Side-chain swaps in a minibinder to Carboxylicivirga phosphoglycerate mutase

The target was phosphoglycerate mutase from Carboxylicivirga.

Target sequence: MKTLILARHAKTEQIGFMSSKSDFERELLPRGYSDSILVAESMKSKRIKPNLLITSKACRAEQTTERFANNLGIEPSNIVHEQFLYDGYTTSQLIDYLAQYDDHHETIMIIGHNPEIAMMAINFTDSDYLHFPTTGTISISFNTDKWSEINAREGKIEWFVSPKMLK

Starting 72-residue minibinder: MTVEEAFQEAIAKLNAKGIEFTEEQENFLRGQFRRVHLAFSSLSPESIIPKFFLFVEQAHKEGELNFLQKFR

Co-folded model of the target and the binder:
């Protein structure tokens, strides 16, 4: 069985028109950090520890990933940073990307952005609609031993959590 | 139907629900429509309209369109 966990980055600052900070550089709010910890602790209580974390290179996604890694005990060598998770991608591109990983990685977690995170979750599970608030996190299982064999519409939702559900 | 035509139909459906957009919001949403279509690239642009409609309607209910940065 392969497990794909998809998470939207946590609560992020808004920057003003006159700010020199780009969208790529927007940072988590204090609530974003506490929400990341809350979701990571929920995953820990379910005894879920991803083998690999793959994060968008946007600051807010990397900050969310750092909290997940720290609280789940994920070593930095098991964190991958990918620009395409910020830039945009197709479902087939994501499947092809995952297929390059060793099949001993039973659980891979991706931290990214809307709309892509929500659309990937919908497309993999053949769902009508899935709402992804910040730090919204879904676990999707596939009945296969190989990342190269995962397909759209064949994923099963195992769980979904959000900060609101945990407060 | 083209990607732009499908986007304009999605906007028209949202307008019919009483949800209006500034030019800046519409330009931002055009980019988001393209991202949604990219995610479902094997599907026609017309088939994206219902998915995009629901996504934007939810964002509107939560006030995210007032601060477009919250959308992503």
């Amino acid at each position: 069985m392969k497990t794909l966990i998809l998470a939207r980055h946590a609560k992020t600052e808004q920057i003003g028109f006159m700010s020199s900070k780009s969208d790529f550089e927007r940072e988590l709010l204090p609530r974003g950090y506490s929400d990341s910890i809350l979701v990571a602790e929920s995953m820990k209580s379910k005894r879920i520890k991803p083998n690999l974390l793959i994060t968008s290179k946007a600051c807010r996604a990397e900050q969310t990933t750092e909290r997940f890694a720290n609280n789940l005990g994920i070593e930095p060598s098991n964190i991958v940073h990918e620009q395409f998770l910020y830039d945009g991608y197709t479902t087939s591109q994501l499947i092809d990307y995952l297929a390059q990983y060793d099949d001993h990685h039973e659980t891979i977690m991706i931290i990214g952005h809307n709309p892509e995170i929500a659309m990937m979750a919908i497309n993999f599970t053949d769902s009508d609609y899935l709402h992804f608030p910040t730090t919204g996190t879904i676990s999707i299982s596939f009945n296969t031993d190989k990342w190269s064999e995962i397909n759209a519409r064949e994923g099963k939702i195992e769980w979904f959590v959000s900060p609101k559900m945990l407060k | 139907m083209t990607v732009e035509e499908a986007f304009q139909e999605a906007i028209a459906k949202l307008n019919a629900k009483g949800i209006e957009f500034t030019e800046e919001q519409e330009n931002f949403l055009r980019g988001q429509f393209r991202r949604v279509h990219l995610a479902f690239s094997s599907l026609s642009p017309e088939s994206i309209i219902p998915k995009f409609f629901l996504f934007v309607e939810q964002a509107h209910k939560e006030g995210e369109l007032n601060f477009l940065q919250k959308f992503r």

Binding was never measured, and all structures and outcomes described here are computational predictions.

The first variant, F55L+F71Q, was predicted to bind far worse than the starting design, which served as the reference until bettered. In the binder, Phe55 of helix 3 had rested against target Asn114, Pro115 and Met119, and Phe71 of the C-terminal tail had made a backbone hydrogen bond to target Arg8. The variant could not be placed reliably, and neither swap could be blamed alone.

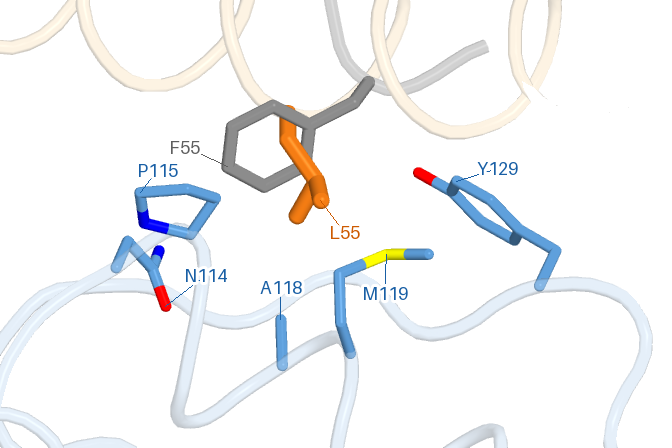
F55L near target Asn114, Pro115, Met119 and Tyr129, with the old side chain gray, the new one orange and target residues blue. Each close-up shows one of several predicted models, with close polar atoms joined by dashes; the text counts only contacts that most of the models share.

R72E was predicted to be very harmful. The binder's terminal arginine had formed a salt bridge with target Glu116, lain against His113 and hydrogen-bonded to the backbones of Tyr86 and Asn114. No dependable bound arrangement emerged with glutamate, whose negative charge would probably be repelled by target Glu116.

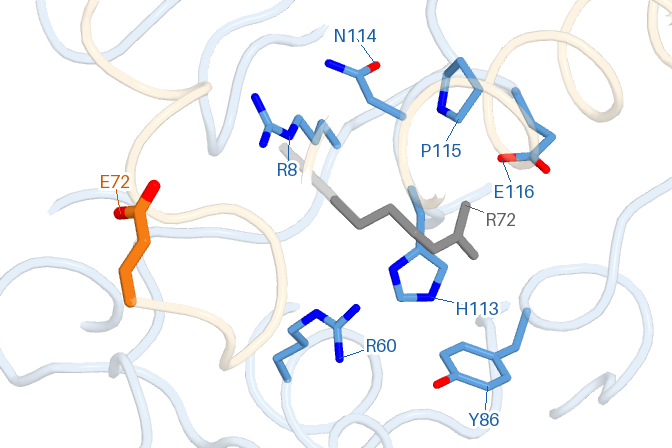
R72E overlaid on the reference pose, near target Tyr86, His113, Asn114 and Glu116.

Q32A+F40L, both in helix 2, left predicted binding about the same. Binder position 32 only grazed the target before and after, while Leu40 kept the phenylalanine's contacts with target Met119 and Asn123 but not Ile122. Elsewhere, gains such as binder Lys51 reaching target Ile122 came with lost hydrogen bonds from the tail to target Arg8 and Asn114. The pair was not kept.

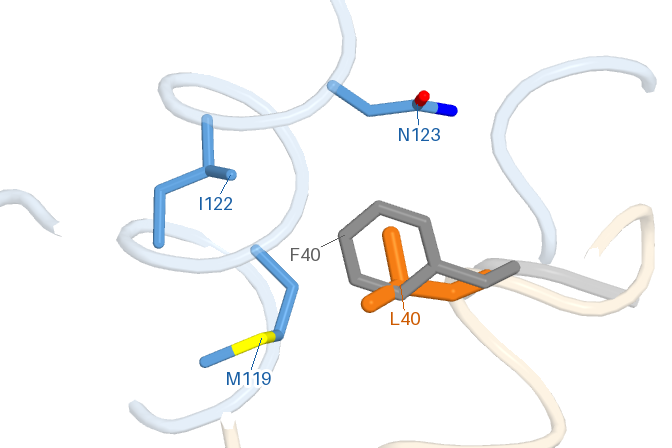
F40L beside target Met119, Ile122 and Asn123.

The tail swap Q69L was predicted to weaken binding greatly. Binder Gln69 had nestled against target Gln14, Ile15 and Arg26, with its side chain hydrogen-bonded to the Ile15 backbone. Leucine cannot make that bond, which may be why no convincing complex was obtained.

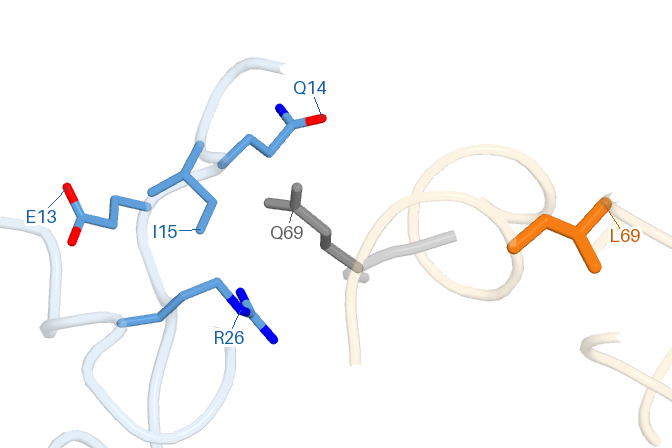
Q69L overlaid on the reference pose, near target Gln14, Ile15 and Arg26.

With L38P, the design was predicted to bind far worse. Binder Leu38 had leaned on target Tyr89 and Thr90, and the variant's placement was uncertain. Proline lacks the backbone NH that helices use for hydrogen bonding, so it plausibly distorted helix 2.

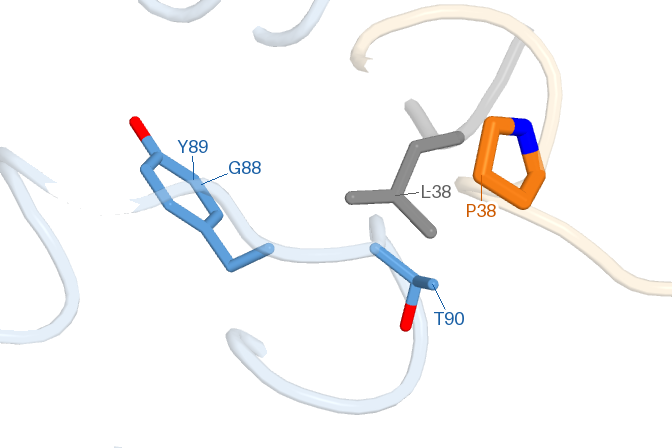
L38P overlaid on the reference pose, near target Gly88, Tyr89 and Thr90.

F40L alone was predicted to be very helpful, and this variant became the reference. Binder Leu40 again touched target Met119 and Asn123 and gave up Ile122. No new contact explained the gain, although a smaller, more flexible side chain may fit this target helix better than a ring. The comparison suggested that Q32A had cancelled the benefit in the earlier pair.

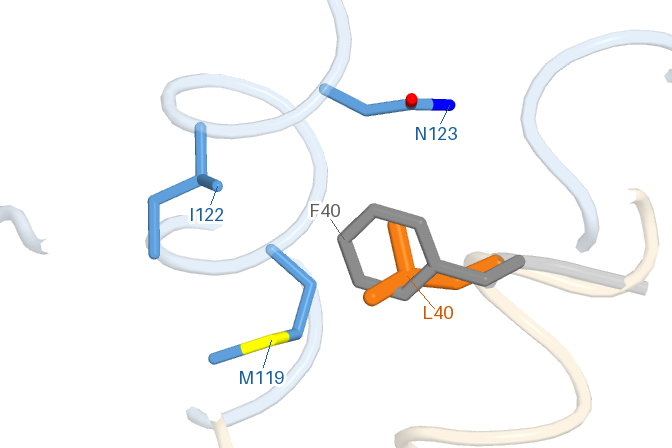
F40L with target Met119, Ile122 and Asn123.

Predicted binding fell steeply with R35F, in helix 2. Binder Arg35 had formed a salt bridge with target Glu116, hydrogen-bonded to the Asp87 backbone and rested on Pro115. Phenylalanine offers neither the charge nor a side-chain hydrogen-bond donor, and the variant found no reliable position on the target.

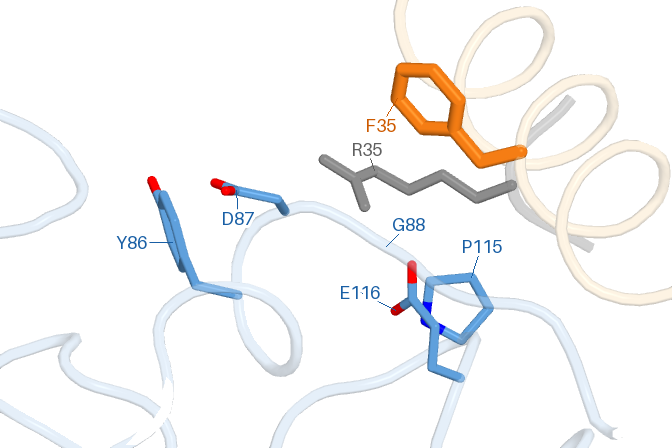
R35F overlaid on the reference pose, near target Asp87, Pro115 and Glu116.

R35K was also predicted to be very harmful. Lysine preserved the salt bridge and the hydrogen bond, but lost the close packing with target Glu116, and binder Phe71 lost its bond to target Arg8. These modest changes only partly explained the drop, which suggested that arginine's length and flat guanidinium group mattered beyond its charge.

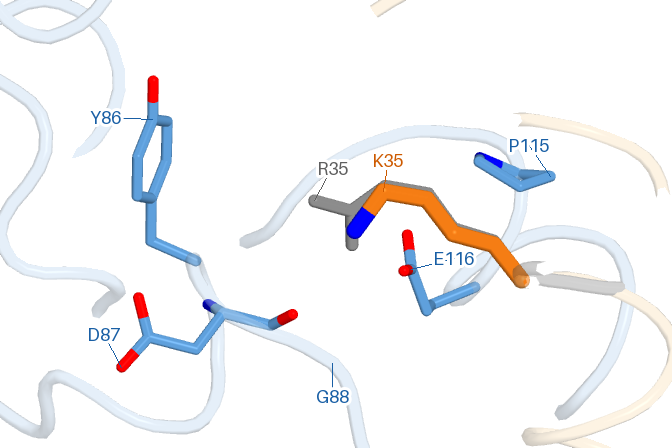
R35K beside target Asp87, Pro115 and Glu116.

The R72K variant was predicted to bind worse. Lysine kept only a backbone hydrogen bond to target His9, losing the links to Tyr86, His113, Asn114 and Glu116, among others. Binder Arg35 and Phe71 also lost their bonds to target Asp87 and Arg8, respectively. Retaining the positive charge may have limited the harm relative to glutamate, but a single amine apparently could not sustain the network.

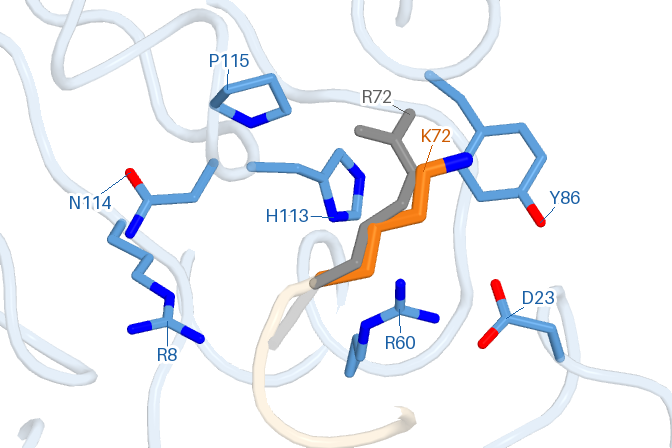
R72K among target Arg8, Arg60, Tyr86, His113 and Asn114.

F71D was predicted to be harmful. Binder Asp71 formed salt bridges with target Arg8 and Arg26 in place of the backbone bond to Arg8, but binder Gln69 lost its packing with target Gln14 and its hydrogen bonds to Ile15 and Arg26. The new charge pairs may have drawn the tail out of a better arrangement.

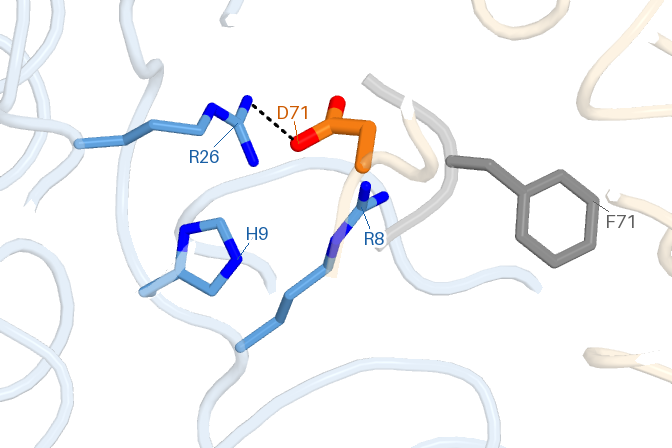
F71D beside target Arg8, His9 and Arg26.

F67N was predicted to be helpful and joined F40L in the reference. In the binder's tail, Asn67 stayed against target Gln14 and added a hydrogen bond to it, as one amide can with another. Binder Lys70 also no longer sat near target Lys11, which may have relieved repulsion.

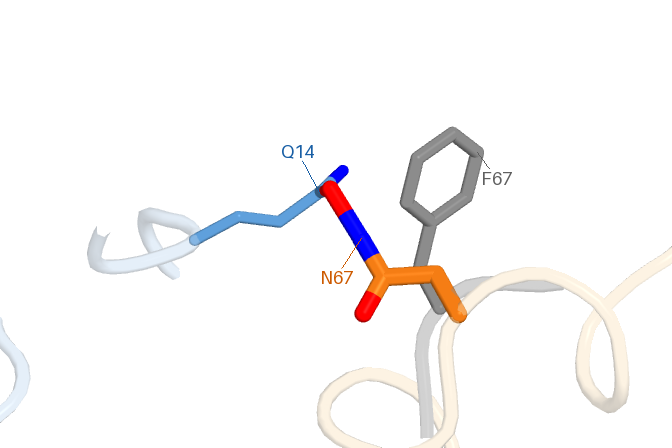
F67N next to target Gln14.

For Q58R+R72I, the prediction was far worse binding. In binder helix 3, Arg58 kept the glutamine's contacts with target Tyr129 and His131. Binder Ile72 replaced the entire arginine network with a backbone hydrogen bond to target Arg26, and helix 2 lost contacts with target Asp87 and Tyr89. R72I was the likelier cause, given the other swaps there, but it was not tested alone.

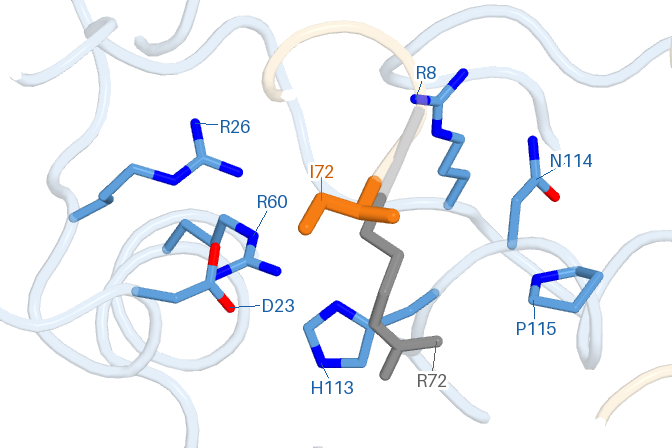
R72I among target Arg26, Arg60, His113 and Asn114.

The S42D variant was predicted to bind better and became the reference. Binder Ser42, in the loop after helix 2, had made no consistent contact, whereas aspartate formed a salt bridge with target Arg153 and a hydrogen bond to Asn123. Binder Arg35 and Lys51 also gained contacts with target Glu116 and Ser127, respectively. Unlike at position 71, the acid found a partner without displacing existing contacts.

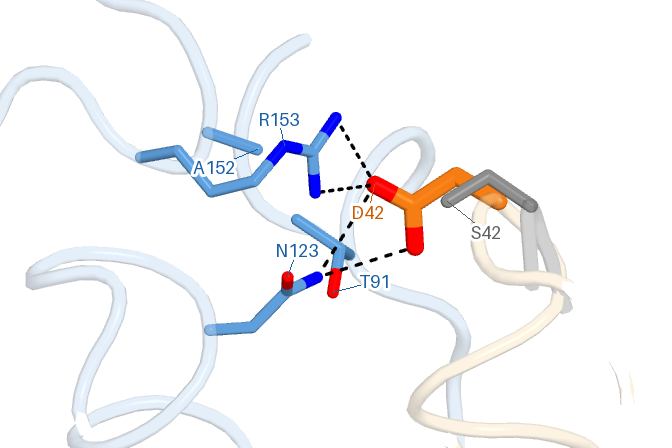
S42D near target Thr91, Asn123 and Arg153.

F55I was predicted to do substantial harm. The ring of binder Phe55 had spanned target Asn114, Pro115, Met119 and Tyr129, while isoleucine reached only Met119. This patch appeared to need a broad aromatic face, consistent with the earlier variant containing F55L.

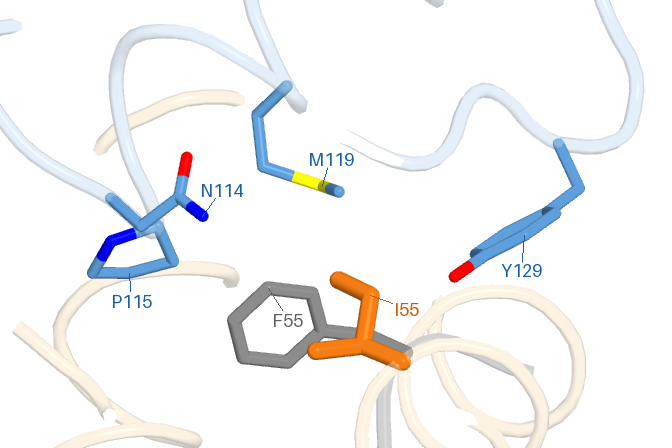
F55I facing target Asn114, Pro115, Met119 and Tyr129.

With L40A, predicted binding was far worse. Binder Ala40 scarcely reached target Met119 and Asn123, and losses elsewhere included the hydrogen bond from binder Asp42 to target Asn123. Position 40 thus seemed to prefer an intermediate size, with alanine too small and phenylalanine too bulky.

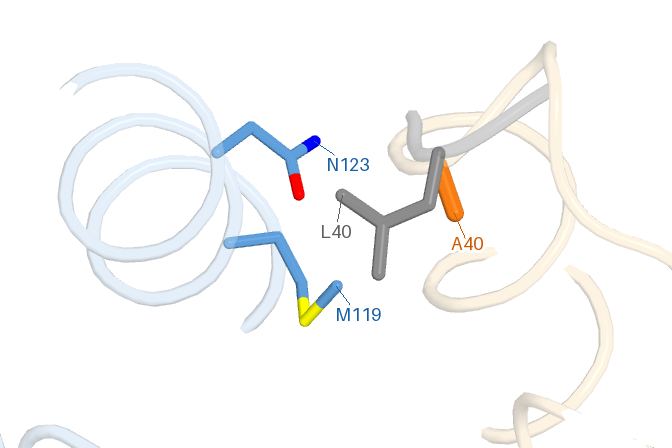
L40A beside target Met119 and Asn123.

P50R+F71M was predicted to be helpful, and both swaps entered the reference. In binder helix 3, Pro50 had lacked a steady partner, whereas Arg50 formed a salt bridge with target Asp128. Binder Lys51 gained a hydrogen bond to that same residue's backbone, and binder Arg35 and Leu43 gained contacts with target Tyr86 and Asn123, respectively. Position 71 only brushed target Arg8 and Asn114 with either side chain. The benefit could not be assigned to one swap.

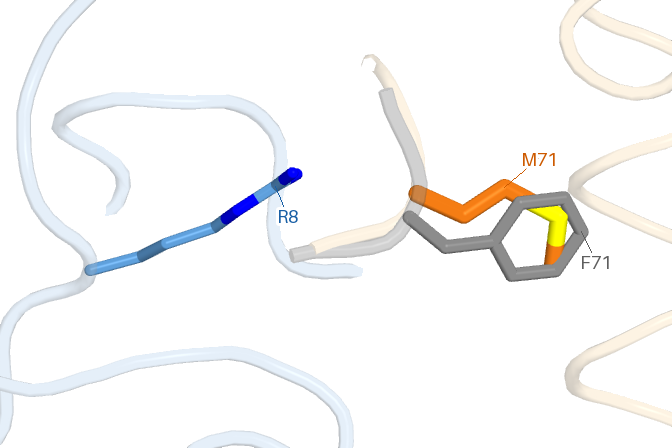
F71M next to target Arg8.

L38I was predicted to be harmless but brought no gain and was not kept. Binder Ile38 held on to target Tyr89 and Thr90 and lost only Gly88, suggesting that a similar aliphatic side chain could serve where proline could not.

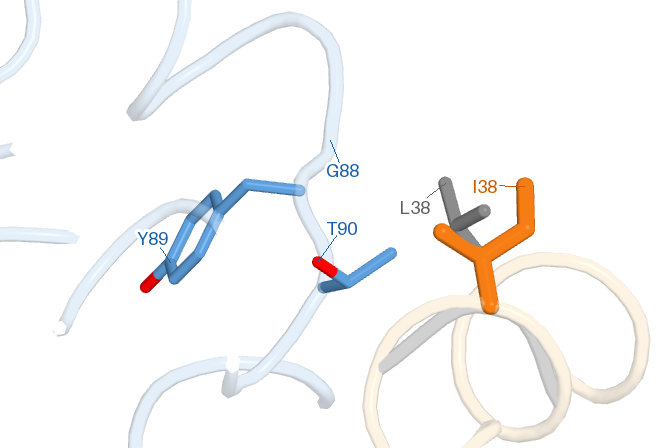
L38I beside target Gly88, Tyr89 and Thr90.

R50V made no appreciable difference to predicted binding, so the reference stood. Valine had no lasting target contact, and the salt bridges from binder Arg50 and Lys51 to target Asp128 both disappeared. Those bridges therefore seemed dispensable, and the earlier gain may have come from removing the proline or from F71M.

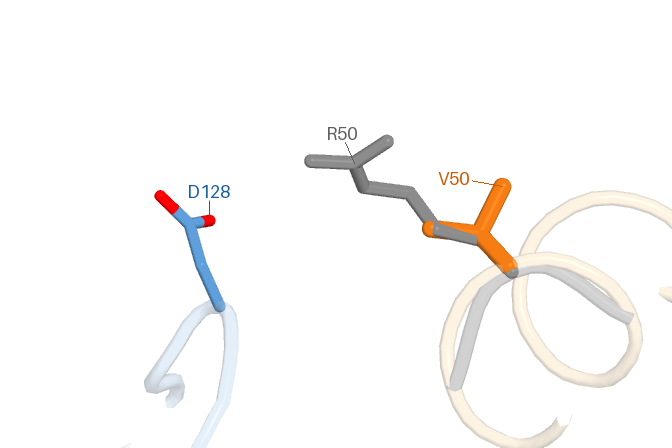
R50V near target Asp128.

The best design overall carried F40L+S42D+P50R+F67N+F71M. It was predicted to bind far better than the starting design, with a confidently modelled interface.

Final sequence: MTVEEAFQEAIAKLNAKGIEFTEEQENFLRGQFRRVHLALSDLSPESIIRKFFLFVEQAHKEGELNNLQKMR

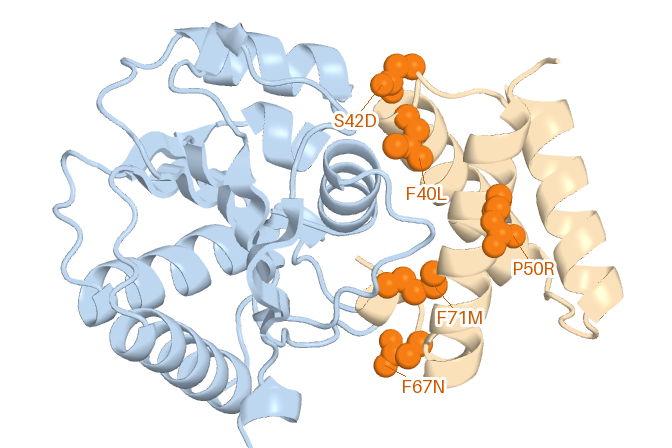
The final complex, with the target pale blue, the binder pale orange and side chains that differ from the start as orange spheres.

Taken together, the predictions favored arginine at binder positions 35 and 72, where it paired with target Glu116 and hydrogen-bonded to nearby backbone. Around target Met119, they favored an aromatic ring at binder position 55 and a medium-sized leucine at 40, while leucine or isoleucine at 38 suited target Tyr89 and Thr90. Amides at binder positions 67 and 69 were preferred along target Gln14 and Ile15, as was an aspartate at 42 facing target Arg153. Binder position 50 accepted arginine or valine, and 71 accepted methionine. The predictions disfavored replacing either key arginine, even with lysine, and also went against proline at 38, alanine at 40, isoleucine at 55, leucine at 69 and aspartate at 71.